Biochemist: The target is a YraN family protein, with this sequence: MNTRKVGKIYEDAAEDYLNSKGYQTLEKNYHCRYGEIDLIVRSEEGVVVFVEVKGRSKTNWGEPAEAVTPLKQKKILRTAQDYIYKSRLNTETEYRFDVITFDRGRMEHIENAFC

The starting binder is: DEEKDEKIMVKKFKNLIKAIEEIVDEGEIDKEEKEDIFDAVEPAMKKIAQEVPSKKLQELVQAFMAKKKAALAQ

Structural biologist: All structures and binding changes here are computed predictions, not measurements.

Biochemist: What does the first step, V52Q in the binder, do?

Structural biologist: V52 sits in a loop and grazes target S20. The substitution is expected to make little difference, so the starting design remains the incumbent. Glutamine also only brushes S20, suggesting its amide finds no useful partner.

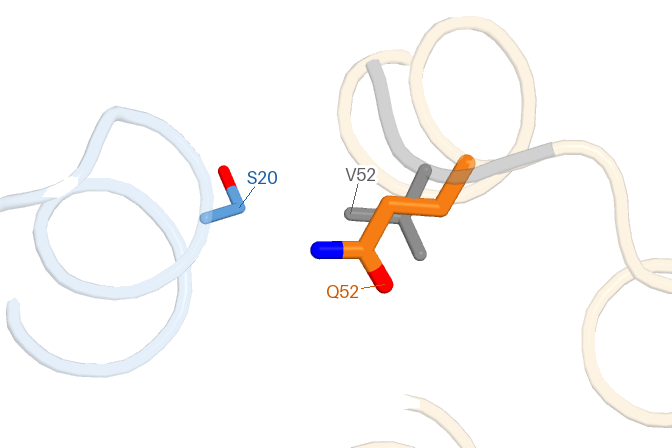
V52Q near target S20, with the old side chain gray, the new one orange and target residues blue. Throughout, dashed lines are the polar contacts of just the one model drawn; a bond that most other predictions lack is treated as absent in the text.

Biochemist: What about I23N+K47Y?

Structural biologist: I23, in helix 1, rests against target K5 and I9, while K47, in helix 2, meets target Y17 and M107. The pair is expected to hurt and is dropped. No reliable pose emerges. Asparagine may weaken a nonpolar contact, but this step cannot separate the two substitutions.

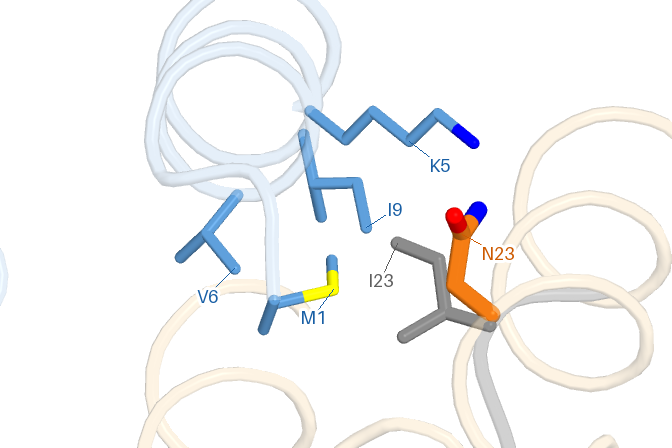
I23N with target M1, K5, V6 and I9.

Biochemist: And I23R alone?

Structural biologist: This replaces the same isoleucine against target K5 and I9. It too is expected to hurt, and the incumbent stays. The binder's placement is again uncertain. Both replacements are polar, so the site probably prefers a hydrophobic side chain, and arginine may also repel target K5.

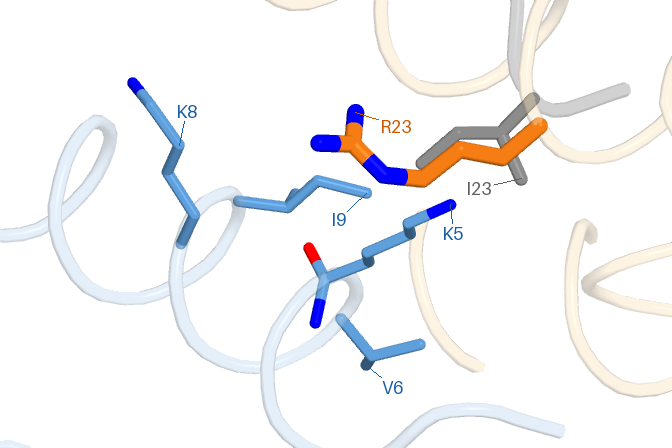
I23R with target K5, V6, K8 and I9.

Biochemist: How does A19S+I20V fare?

Structural biologist: Both lie in helix 1, where A19 skims target I9 and I20 leans on it. Together they are expected to help, giving a new incumbent. Serine and valine keep those same contacts, which leaves the gain unexplained, and neither can take the credit alone.

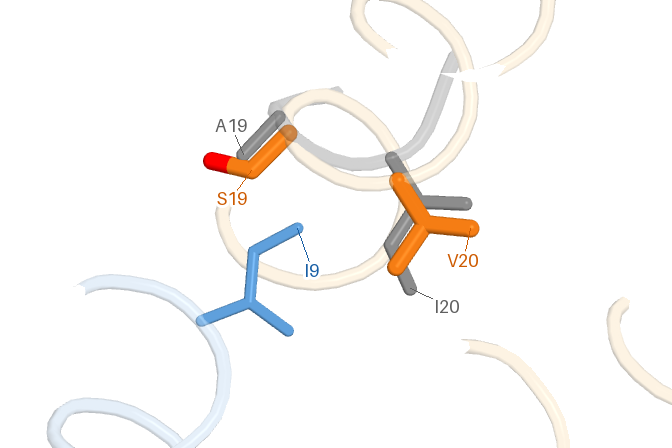
A19S+I20V beside target I9.

Biochemist: What happens with D39K?

Structural biologist: D39, in helix 2, lies against G105 in a target loop. Reversing its charge is expected to hurt badly, so aspartate stays. Lysine still reaches G105, and binder K12 gains a salt bridge to target E15. However, binder P43 loses target G105 and M107, and binder K47 also loses M107. Repulsion from nearby target R104 may unsettle this patch.

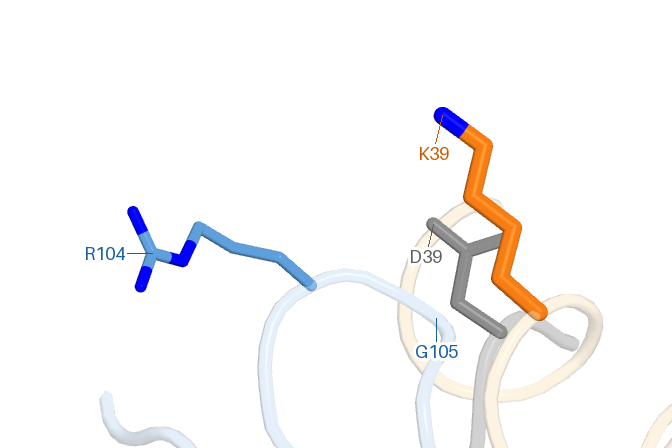
D39K with target R104 and G105.

Biochemist: And I29Y, in the loop between the binder's helices?

Structural biologist: In the incumbent, I29 has no lasting target contact. The predicted effect is neutral, and tyrosine is not kept. It reaches target M1, but binder I37 loses target I9 and binder A40 loses target F102, so gains and losses may cancel.

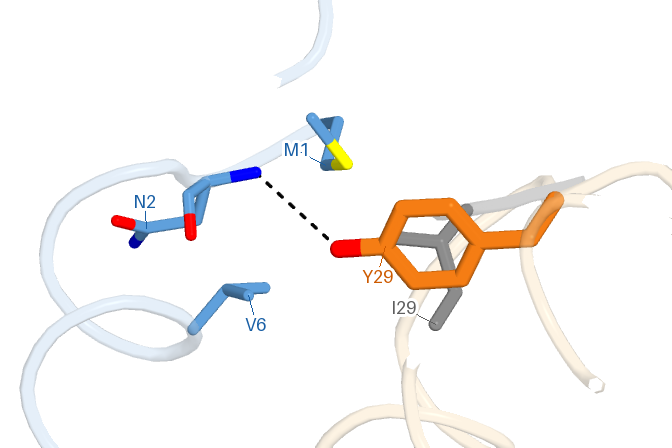
I29Y with target M1, N2 and V6.

Biochemist: What comes of K12F+E51K?

Structural biologist: K12, in helix 1, lies against target D16, forms a salt bridge with it and hydrogen-bonds to target N19. E51, in helix 2, touches target K21 and pairs with its charge. This step is expected to hurt severely and is discarded. There is no dependable pose to inspect, but neither replacement could preserve its salt bridge, and lysine would face a like charge. Either or both could be responsible.

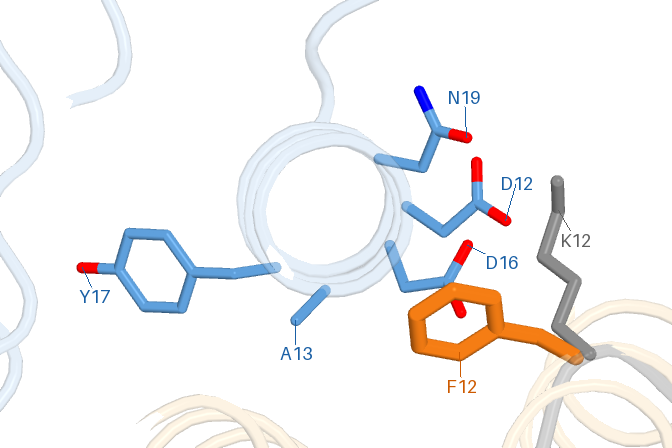
K12F laid onto the earlier design's pose, with target D12, A13, D16, Y17 and N19.

Biochemist: What does E33Q do?

Structural biologist: E33 is in helix 2, without a consistent target partner. Removing its charge is expected neither to help nor to hurt, so the incumbent stands. Glutamine finds no partner either, which probably explains the indifference.

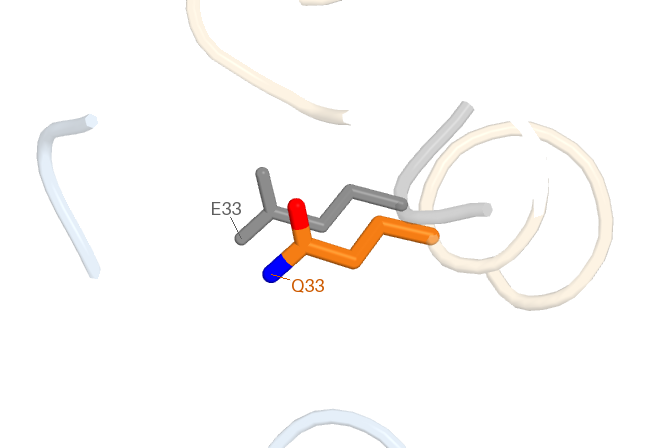
E33Q, with no target residue close enough to draw.

Biochemist: And K47Y by itself?

Structural biologist: K47 lies along target Y17 and M107. Tyrosine is expected to hurt here and is left out. It retains both contacts, and binder D39 gains one with target R104, so the contacts do not explain the decline. Perhaps a flexible chain fits better than a rigid ring.

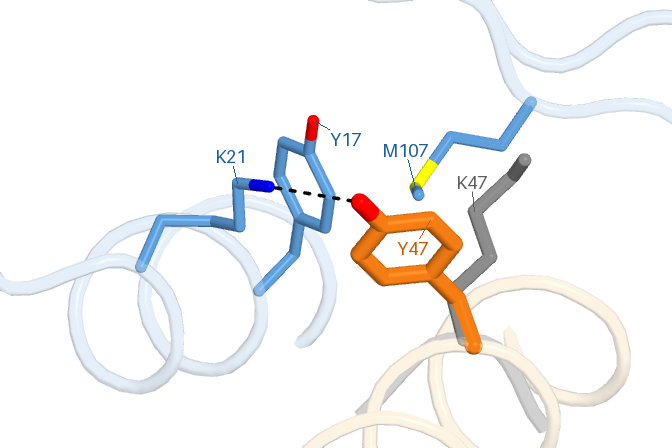
K47Y with target Y17, K21 and M107.

Biochemist: How about I29T+E51Q?

Structural biologist: I29 has no regular partner, while E51 makes its salt bridge to target K21. Predicted binding is about level, and the pair is not adopted. Threonine stays unengaged, and glutamine only skims target S20 and K21. Binder V20 also loses target I9, and binder E26 loses its salt bridge to target K5. Those two salt bridges may therefore be dispensable.

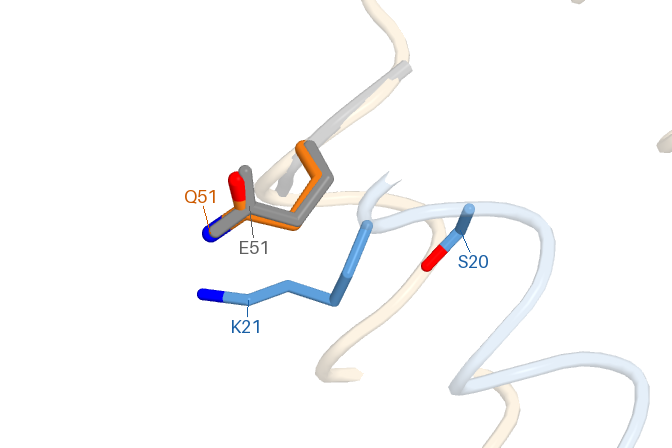
E51Q with target S20 and K21.

Biochemist: What about D30L?

Structural biologist: This loop aspartate forms a salt bridge with target K58. No real change is expected, so D30 remains. Leucine makes no persistent contact, and binder I37 loses target I9. The bridge may be worth little, as is common when water competes for the charges.

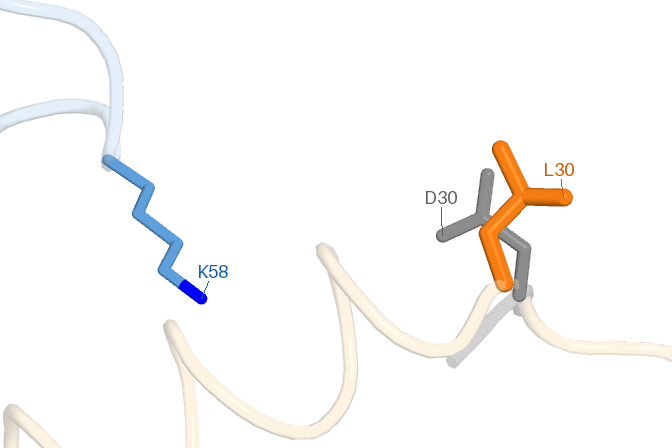
D30L near target K58.

Biochemist: And A44D?

Structural biologist: A44, in helix 2, sits against target A13. The substitution is expected to hurt greatly and is rejected. The variant cannot be placed with confidence. Aspartate probably forces extra bulk and an unpaired charge into a snug, nonpolar spot.

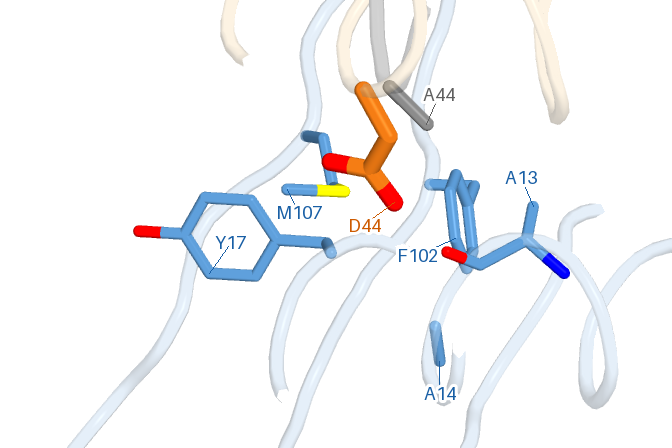
A44D laid onto the earlier design's pose, with target A13, A14, Y17, F102 and M107.

Biochemist: What happens with D5H?

Structural biologist: D5, early in helix 1, has no stable contact with the target. Histidine is expected to help and joins the incumbent. It rests on target S20 and hydrogen-bonds to that residue's backbone. Binder M9 adds contact with target D16, and binder K12 settles against target N19. The ring plausibly anchors this end of the helix.

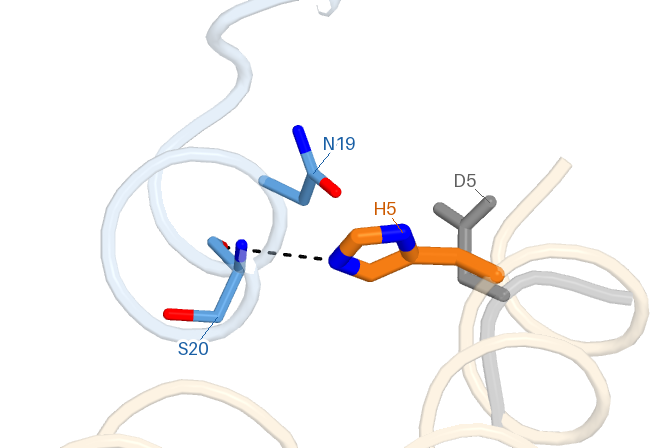
D5H with target N19 and S20.

Biochemist: And M9L, one turn along?

Structural biologist: M9 spans target D16, N19 and S20. Though conservative, this substitution is expected to hurt a great deal, so methionine stays. Leucine keeps only S20. Binder H5 loses its hold on that serine, and binder K12 no longer nestles against N19, although binder D36 gains a backbone hydrogen bond with target Y10. Branched leucine seems to lack methionine's reach and flexibility.

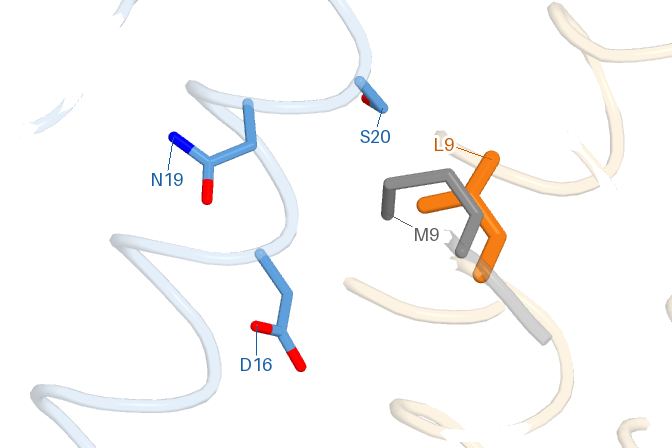
M9L with target D16, N19 and S20.

Biochemist: How does E28Q fare?

Structural biologist: E28, in the loop, makes glancing contact with target N2. The prediction is essentially unchanged, and the incumbent holds. Glutamine has no steady partner, suggesting the original contact contributes little.

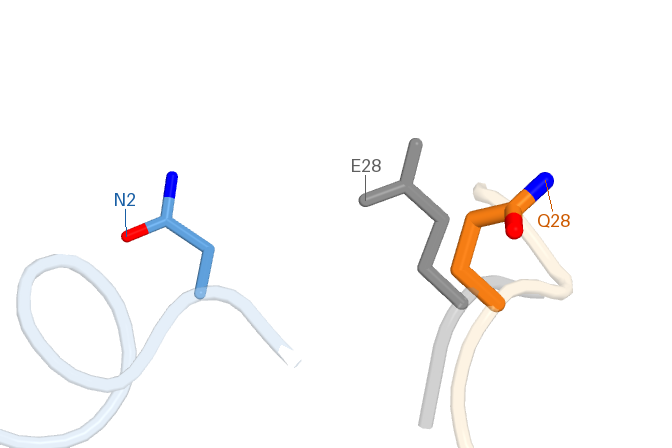
E28Q near target N2.

Biochemist: What about F13M?

Structural biologist: F13, in helix 1, makes no sustained target contact. The substitution is expected to help and is carried forward. Methionine does not engage the target either. Binder E51 gains target S20, while binder K12 loses its close fit against target N19. These shifts do not clearly explain the gain, which might come from how the binder's own helices fit together.

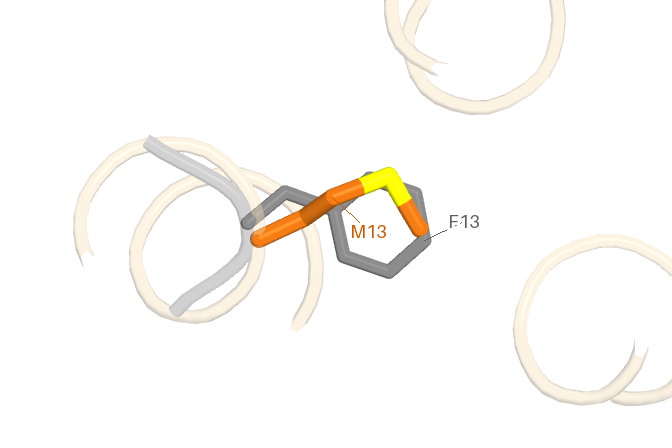
F13M, with no target residue near enough to show.

Biochemist: And E33K?

Structural biologist: E33 still lacks a regular target partner. Charge reversal is expected to leave binding much the same, and is not retained. Lysine is also unengaged. Binder E32 gains target T59 and binder E35 forms a salt bridge with target K58, perhaps offset by binder I37 and A40 losing target I9 and F102, respectively.

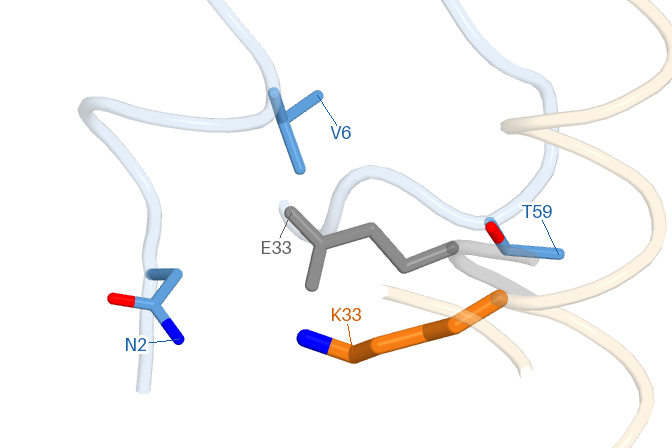
E33K with target N2, V6 and T59.

Biochemist: What does I48K do?

Structural biologist: I48, in helix 2, nestles among target D16, Y17 and S20. Lysine is expected to hurt sharply, so isoleucine stays. A salt bridge to D16 forms, but the original packing disappears and the binder shifts. Binder H5 no longer rests on S20, and binder M9 loses target D16 and N19. The charge pair apparently cannot replace a well-fitted hydrophobic side chain.

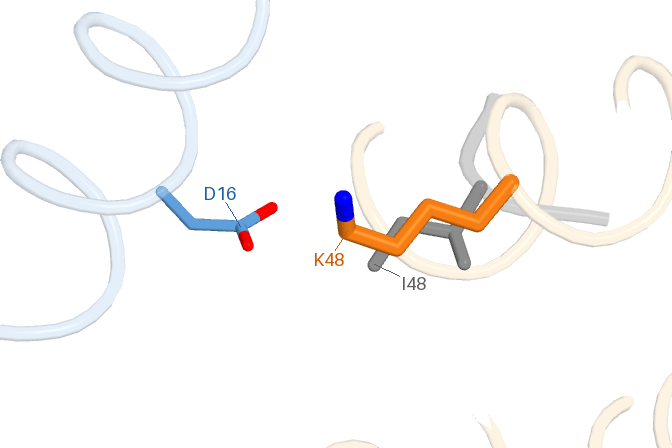
I48K and target D16, with the old binder laid onto the new pose.

Biochemist: And P43V?

Structural biologist: P43, within helix 2, touches target M107 in the incumbent. Valine is expected to help, and it is kept. It contacts target F102 and G105 as well as M107, while binder D39 loses G105. It probably covers this largely nonpolar patch more fully, and replacing proline may steady the helix by restoring a backbone hydrogen-bond donor.

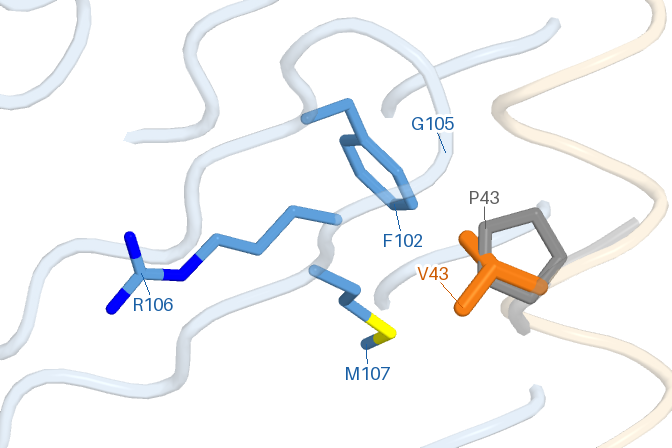
P43V with target F102, G105, R106 and M107.

Biochemist: Which design comes out best overall?

Structural biologist: The one carrying D5H+F13M+A19S+I20V+P43V. Together, these substitutions are expected to help greatly relative to the start, and the interface is predicted with confidence.

Its sequence is: DEEKHEKIMVKKMKNLIKSVEEIVDEGEIDKEEKEDIFDAVEVAMKKIAQEVPSKKLQELVQAFMAKKKAALAQ

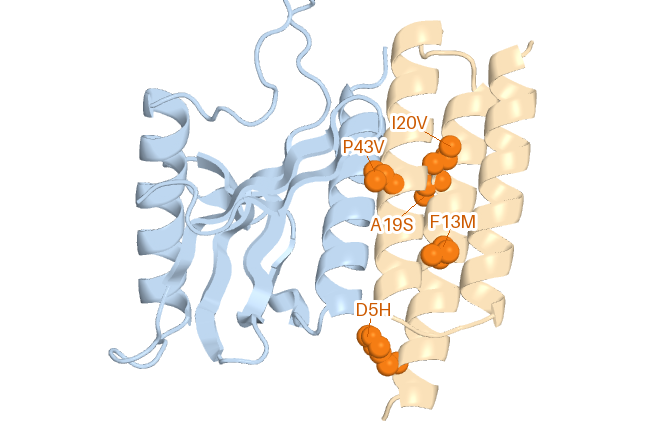
The final complex, with the target pale blue, the binder pale orange and side chains that differ from the start as orange spheres.

Biochemist: So what does this target want from a binder?

Structural biologist: The predictions favor two helices fitted closely against the target helix running from K5 to K21. In binder helix 1, they favor histidine at 5 to hydrogen-bond with the backbone of target S20, flexible methionine at 9 across target D16, N19 and S20, and hydrophobic isoleucine at 23 against target K5, V6 and I9. Lysine at 12, paired with target D16, looks worth keeping, though it is never changed alone.

In helix 2, they favor valine at 43 against target F102 and M107, small alanine at 44 opposite target A13, lysine over tyrosine at 47 along target Y17, and hydrophobic isoleucine at 48. Aspartate is preferred to lysine at 39, near target R104. Methionine at 13 and the A19S+I20V pair are also favored, for less clear reasons.

The predictions argue against putting charge at binder positions 23, 44 or 48, or shortening the reach of position 9. The substitutions tried at 28, 29, 30, 33 and 52 matter little. Close fit along the helices appears to count for more than adding salt bridges.